The target is an OmpA-like domain-containing protein from Bacteroidota.

Target sequence: MKEKKEFIDPYILEIKLKKIEVGGSVVLRNVFFDTGSYELLPESKSELKRLIDFLINNKTLTIELEGHTDNVGSEEMNLNLSEMRAEAVYKYCVSKGIEESRMIFKGYGYSQPIASNDTPEGRALNRRTEFKITRK

Starting minibinder: MEEYVRALVKRAKELGIEEEDLRIAIPLFKLFVKKRGKEVESMTDEEAVEEFLKGMEGELKERARRRRERRARQ

Here is the predicted structure of the unmutated complex.
Amino acid sequence: MKEKKEFIDPYILEIKLKKIEVGGSVVLRNVFFDTGSYELLPESKSELKRLIDFLINNKTLTIELEGHTDNVGSEEMNLNLSEMRAEAVYKYCVSKGIEESRMIFKGYGYSQPIASNDTPEGRALNRRTEFKITRK
Amino acid sequence: MEEYVRALVKRAKELGIEEEDLRIAIPLFKLFVKKRGKEVESMTDEEAVEEFLKGMEGELKERARRRRERRARQ
């Protein structure tokens, strides 16, 4: 039983307990964007610190930062928005010392939902960033 | 500022789009134009602005709704 795990990110814990695998995507659950925005909210910084520490402790890894949206707006707009969301995470990591050559970024628009777009709660879950390990 | 960006700003003001939304929209519009400019150069600035804003309409409406909800809680 896990007690007092406020702000504990279960996916970071899962990564430490499992083998790191090329091709697996990990949701950055606490990287937040307002609707229609690609600006990182202040609450995202602790999650991004965990990603940065992971990359520092695993210096041979390269990743793809992957942006996603809900289904509000056109497909084209959401491809662009998701790319800018992934880029915002990328630029933040670079600003904290991660080599540019270790990361690429890509937008997926709303093509890969993880929850229903019919509810505000589901749409908030779809407004997310993931990372995928592309090389060990 | 470049002419096509000025077309967006002018149109946004005519439509009453708030400054915080315009700040978000301008870089998205630049990316929209950049990606389309590689494939087709037949659009006028005004046509590009209208098409961009149509694609962003849902997001703009949702952002306005959320602002109203925040203000109602205050």

All structures and outcomes here are computed predictions, and none has been tested experimentally.

The first mutant combines Ile24→Trp and Leu28→Tyr in the binder's second helix. Ile24 lies against target Ser37, Tyr38 and Glu39, and Leu28 against target Tyr38, Asn80, Leu81 and Met84. This binder is predicted to be a far weaker hit than the parent sequence. No reliable pose emerges, perhaps because the larger rings do not fit, and the parent stays.

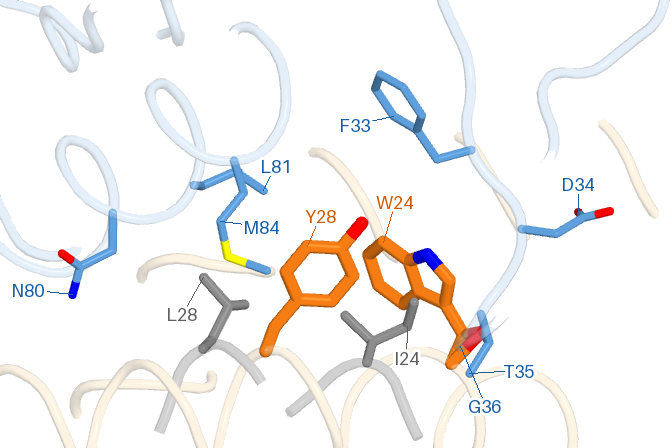
Ile24→Trp and Leu28→Tyr near target Gly36, Asn80, Leu81 and Met84, with old side chains gray, new ones orange and target residues blue. Each close-up shows one of several predicted models, with close polar atoms joined by dashes; some don't hold up in repeat predictions, and the text doesn't count them.

Next come Pro27→Phe and Glu59→Asp. Pro27 touches target Tyr38 and Met84, while Glu59, in the fourth helix, hydrogen-bonds to target Thr35 and the Gly36 backbone, close to the like-charged Asp70. This mutant should bind far less avidly than the parent sequence. Its placement is uncertain, so neither substitution can be singled out.

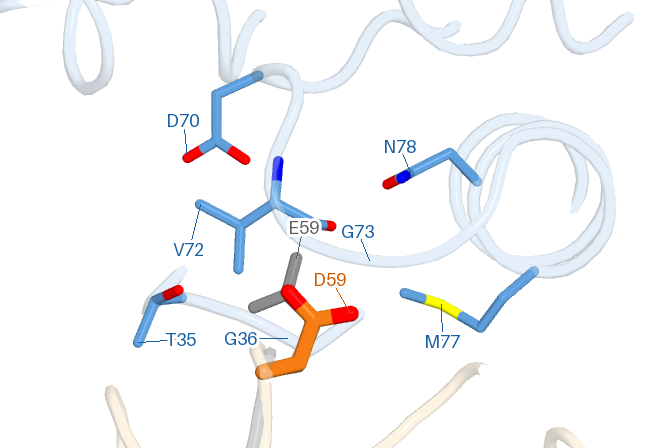
Glu59→Asp, overlaid on the parent's pose, near target Thr35, Gly36 and Asp70.

Val33→Ile alters a residue with no steady target contact, and Glu59→Phe replaces that same acid beside the target's Thr35 loop. The variant probably binds far better, and becomes the parent sequence. Ile33 makes no lasting contact either, but Phe59 rests on target Gly36, Met77, Asn78 and Leu81, and binder Phe32 now reaches Met77. A ring plausibly suits this largely nonpolar patch better than a carboxylate near Asp70, though Ile33 may contribute.

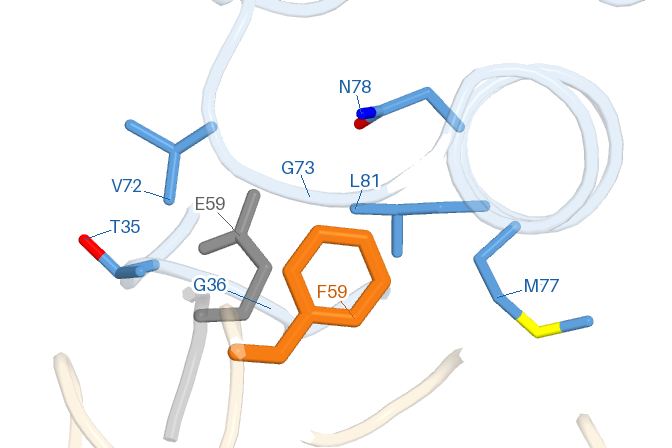
Glu59→Phe among target Gly36, Met77, Asn78 and Leu81.

Phe59→Glu takes that ring off its patch, and Glu62→Thr shortens a residue lying against target Thr35. The pair is expected to weaken binding greatly and is dropped. Thr62 still touches Thr35 and Glu59 hydrogen-bonds to the Gly36 backbone, but binder Phe32, Phe52 and Met56 all lose target Met77. I suspect the ring organizes a hydrophobic cluster around that methionine.

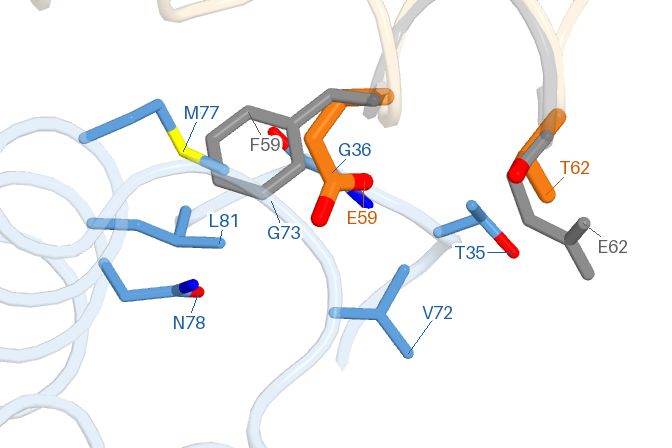
Phe59→Glu and Glu62→Thr near target Thr35, Gly36, Met77 and Leu81.

Leu31→Arg changes a residue resting on target Asn80 and Met84, and Gly58→Tyr adds a side chain where there is no steady contact. This binder is a stronger predicted hit than the parent sequence, and both substitutions carry forward. Arg31 keeps the leucine's contacts and adds salt bridges to target Glu83 and Glu87, while Tyr58 covers target Val72 and Gly73. Arginine seems well matched here, with its aliphatic stem on the methionine and its charge at the acids, but either substitution could supply the gain.

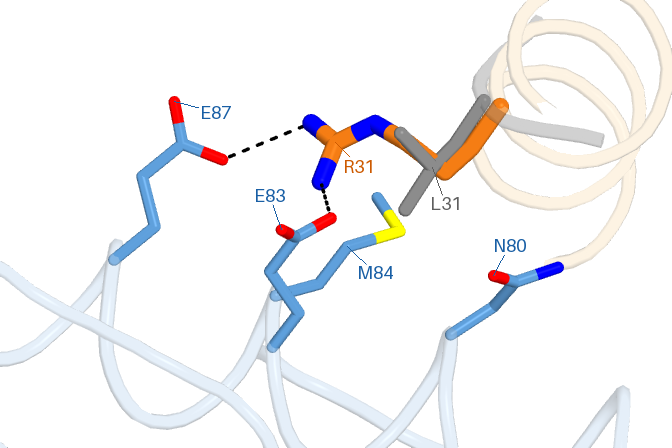
Leu31→Arg beside target Asn80, Glu83, Met84 and Glu87.

In the next mutant, Leu28→Gln puts an amide where leucine meets target Tyr38, Asn80 and Met84, and Arg31→Leu removes the partner of Glu83 and Glu87. It should bind much less avidly, so the parent sequence stands. Gln28 hydrogen-bonds to the target's Gly36 backbone and still touches Tyr38 and Met84, but the salt bridges from position 31 are gone and binder Ile24 loses target Tyr38 and Glu39. Either loss could matter.

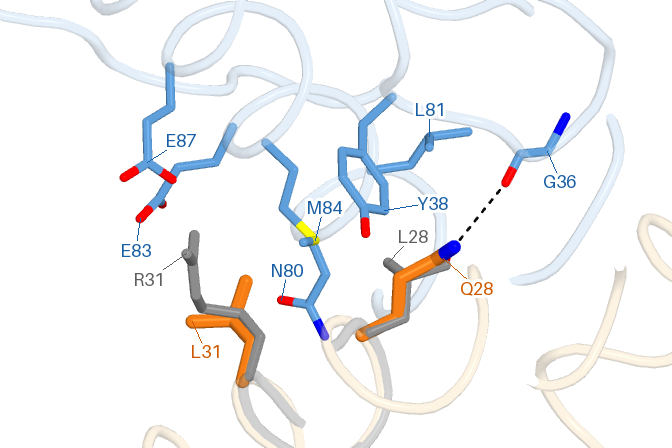
Leu28→Gln and Arg31→Leu near target Gly36, Tyr38, Glu83, Met84 and Glu87.

Met56→Ile and Phe59→Ser alter neighbors in the fourth helix, the first touching target Met77 and the second Gly36 and Leu81. The variant probably binds far worse and is set aside. Ile56 still reaches Met77, whereas Ser59 only grazes Thr35 and Gly36, and binder Tyr58 slips off target Gly73. Serine is likely too small to fill the ring's place.

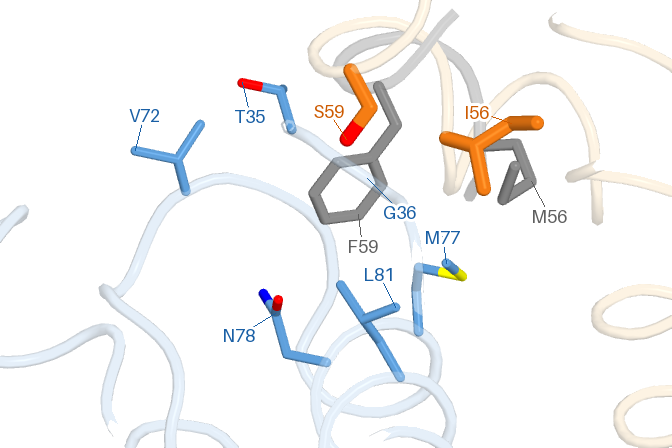
Met56→Ile and Phe59→Ser near target Thr35, Gly36, Met77 and Leu81.

Leu28→Lys and Phe59→Arg put positive charges at sites facing target Tyr38, Asn80 and Met84, and Gly36 and Leu81, respectively. Together they are expected to weaken binding severely. No dependable pose is found, possibly because burying charges against these uncharged residues is costly.

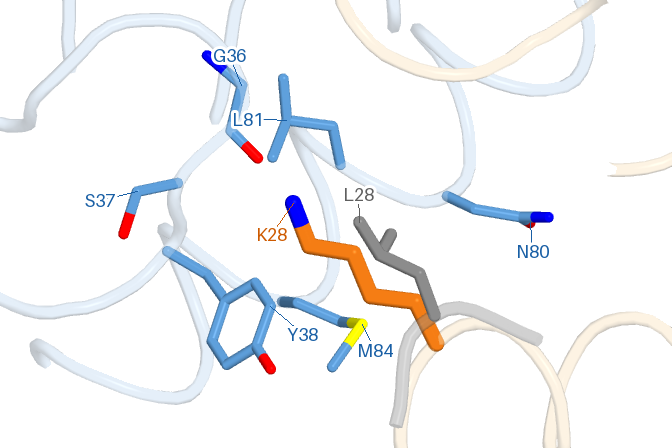
Leu28→Lys, overlaid on the parent's pose, near target Tyr38, Asn80, Leu81 and Met84.

Arg31→Tyr replaces the residue bridging to target Glu83 and Glu87, and Met56→Leu changes a contact with target Met77. The prediction is a far weaker hit than the parent sequence, with no settled binding mode. Tyrosine cannot form those salt bridges, which may be the explanation, although Leu56 is not tested alone.

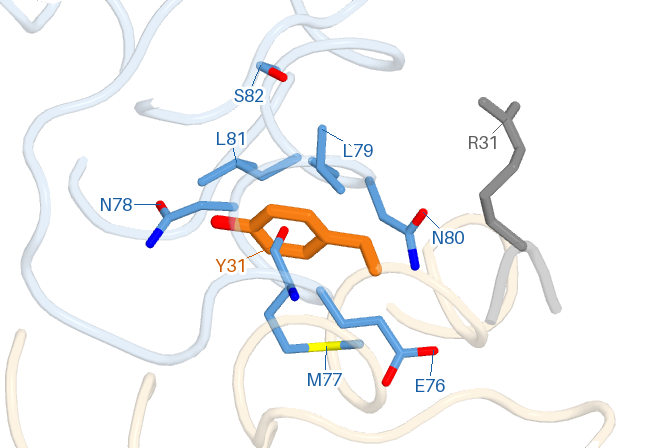
Arg31→Tyr, overlaid on the parent's pose, near target Met77, Asn80 and Leu81.

Leu28→Asp places an acid at the contact with target Tyr38 and Met84, while Phe59→Tyr adds a hydroxyl to the ring on target Gly36 and Leu81. This mutant should bind far less avidly than the parent sequence, and it cannot be placed with confidence. A buried aspartate is my first suspect, which leaves tyrosine at 59 an open question.

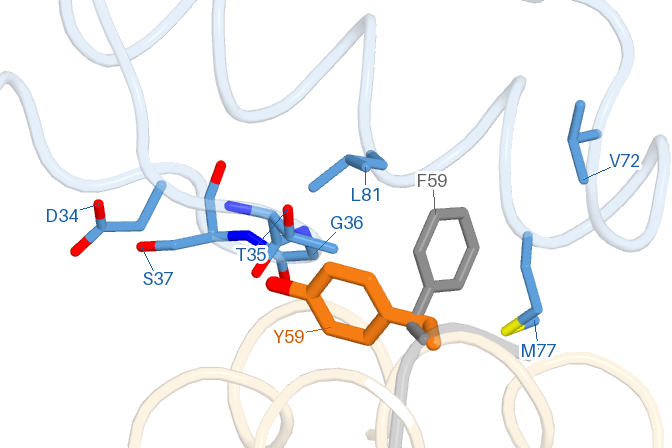
Phe59→Tyr, overlaid on the parent's pose, near target Gly36, Met77 and Leu81.

Pro27→Phe, at the contact with target Tyr38, is now paired with Phe52→Val, which shrinks a side chain touching target Met77. The variant probably binds much worse, again without a trustworthy pose. Both mutants carrying Phe27 fare this way, hinting at little room beside Tyr38, but each has a second substitution.

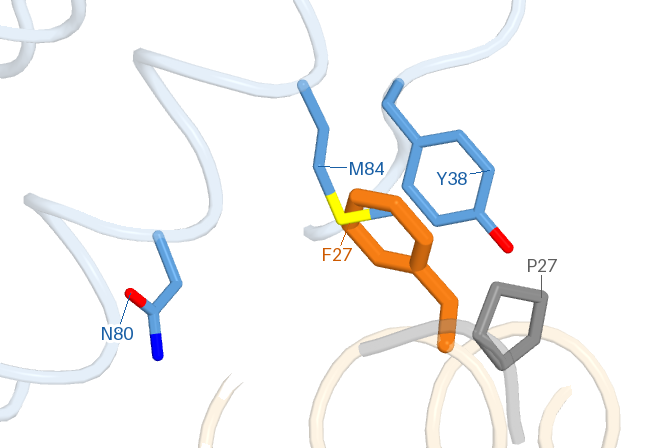
Pro27→Phe, overlaid on the parent's pose, near target Tyr38, Asn80 and Met84.

Leu28→Gln returns to the site on target Tyr38, Asn80 and Met84, this time with Arg66→Glu, where the arginine hydrogen-bonds to and lies against target Thr35. The pair is expected to improve binding, giving a new parent sequence. Gln28 hydrogen-bonds to the Gly36 backbone, makes a backbone hydrogen bond with Asn80, and keeps Tyr38 and Met84. Glu66 still hydrogen-bonds to Thr35 and may ease repulsion from target Arg127, which is near Arg66 in the starting design. Binder Ile24 loses its hold here too, so the earlier Gln28 mutant more likely suffered from lacking Arg31.

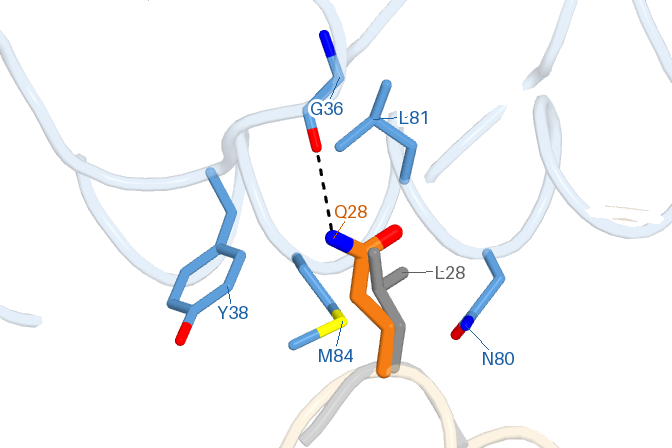
Leu28→Gln among target Gly36, Tyr38, Asn80 and Met84.

Gln28→Arg replaces the amide bonded to target Gly36, and Phe59→Lys the ring on target Gly36, Met77 and Leu81. This binder is predicted to be a far weaker hit than the parent sequence and has no convincing pose. As with the earlier basic pair, these sites seem to offer a positive charge little compensation for burial.

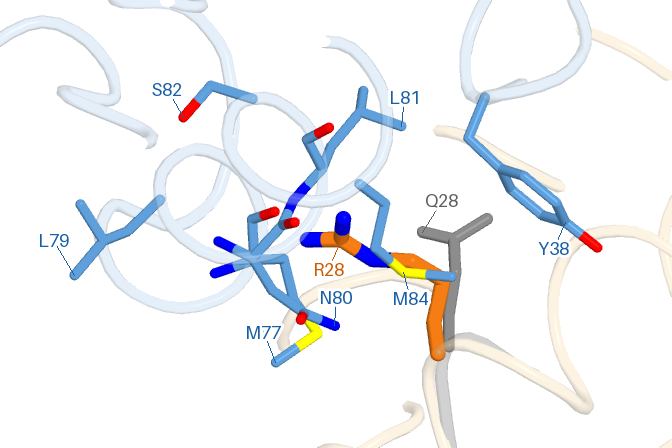
Gln28→Arg, overlaid on the parent's pose, near target Tyr38, Asn80, Leu81 and Met84.

Ile24→Phe enlarges a residue that now only brushes the target from Gly36 to Glu39, and Ala25→Leu one with no steady contact. The mutant should bind much less avidly than the parent sequence. Phe24 touches Gly36 and Leu25 makes no lasting contact, which does not explain so large a drop.

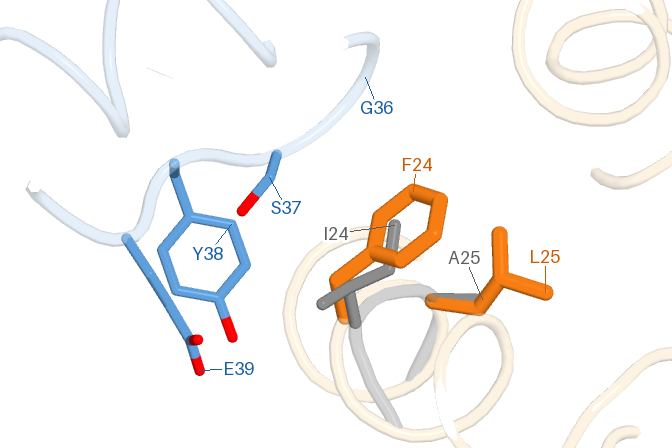
Ile24→Phe and Ala25→Leu near target Gly36, Ser37, Tyr38 and Glu39.

Arg31→Gln neutralizes the partner of target Glu83 and Glu87, while Met56→Arg puts a charge against target Met77. The variant probably binds far worse, and its pose is unresolved. Lost salt bridges and a disturbed hydrophobic cluster are both plausible causes.

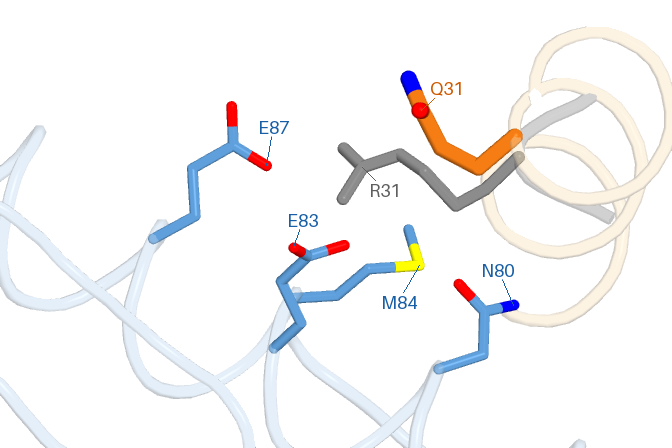
Arg31→Gln, overlaid on the parent's pose, near target Asn80, Glu83, Met84 and Glu87.

Gln28→Met exchanges the amide bonded to target Gly36 for a nonpolar chain, and Glu62→Asp shortens the residue on target Thr35. These substitutions are expected to weaken binding sharply and are not kept. Met28 touches Tyr38, Leu81 and Met84, and binder Ile24 regains Tyr38 and Glu39, but the glutamine's hydrogen bonds are gone and Asp62 scarcely reaches Thr35. Since leucine serves at 28 in earlier parents, the shorter acid may bear much of the blame.

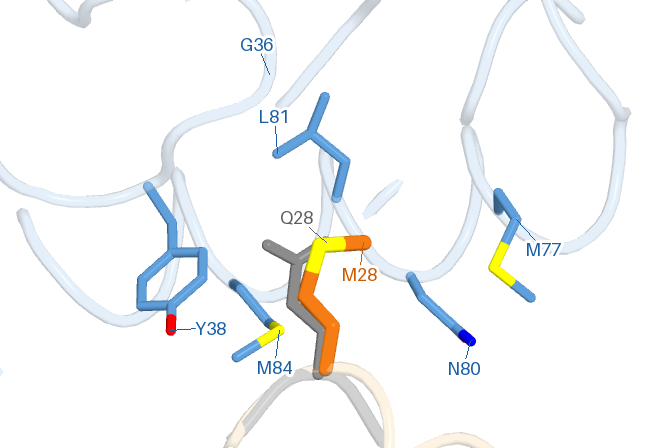
Gln28→Met near target Gly36, Tyr38, Leu81 and Met84.

The best design overall is therefore the Leu28→Gln, Arg66→Glu mutant, which also carries Leu31→Arg, Val33→Ile, Gly58→Tyr and Glu59→Phe. It has a confidently modelled interface and is predicted to bind far better than the starting design.

Final sequence: MEEYVRALVKRAKELGIEEEDLRIAIPQFKRFIKKRGKEVESMTDEEAVEEFLKGMEYFLKERARERRERRARQ

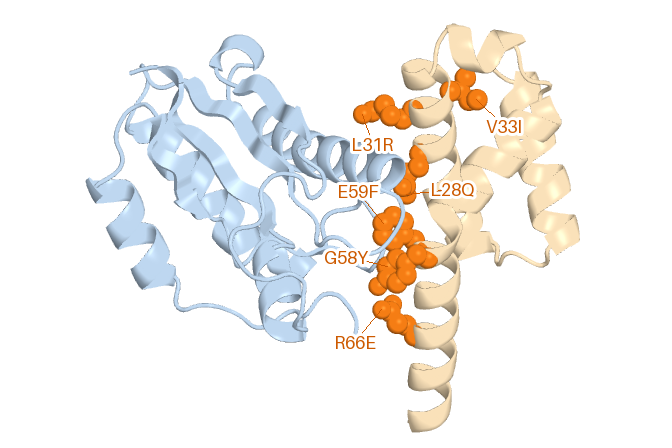
The final complex, with the target pale blue, the binder pale orange and side chains that differ from the start as orange spheres.

For this target, the predictions favor a hydrophobic center with polar contacts around it. Binder position 59 wants a phenylalanine over target Gly36, Met77 and Leu81, with Phe32, Phe52 and Met56 closing around Met77 and Tyr58 covering Val72 and Gly73. Position 31 wants an arginine that crosses target Met84 to reach Glu83 and Glu87, while binder Arg23, Lys35 and Arg36 pair with target Glu39, Glu83 and Glu76, respectively. Position 28 takes an uncharged, medium-sized side chain, with glutamine able to bond to the target's Gly36 backbone, and binder Glu62, Arg63 and Glu66 hold target Thr35.

The predictions disfavor charges at 28 or 59, a small residue at 59, aromatic bulk at 24 or 27, shortening Glu62 and giving up Arg31. Every substitution was tried with a partner, so these preferences are inferred from pairs.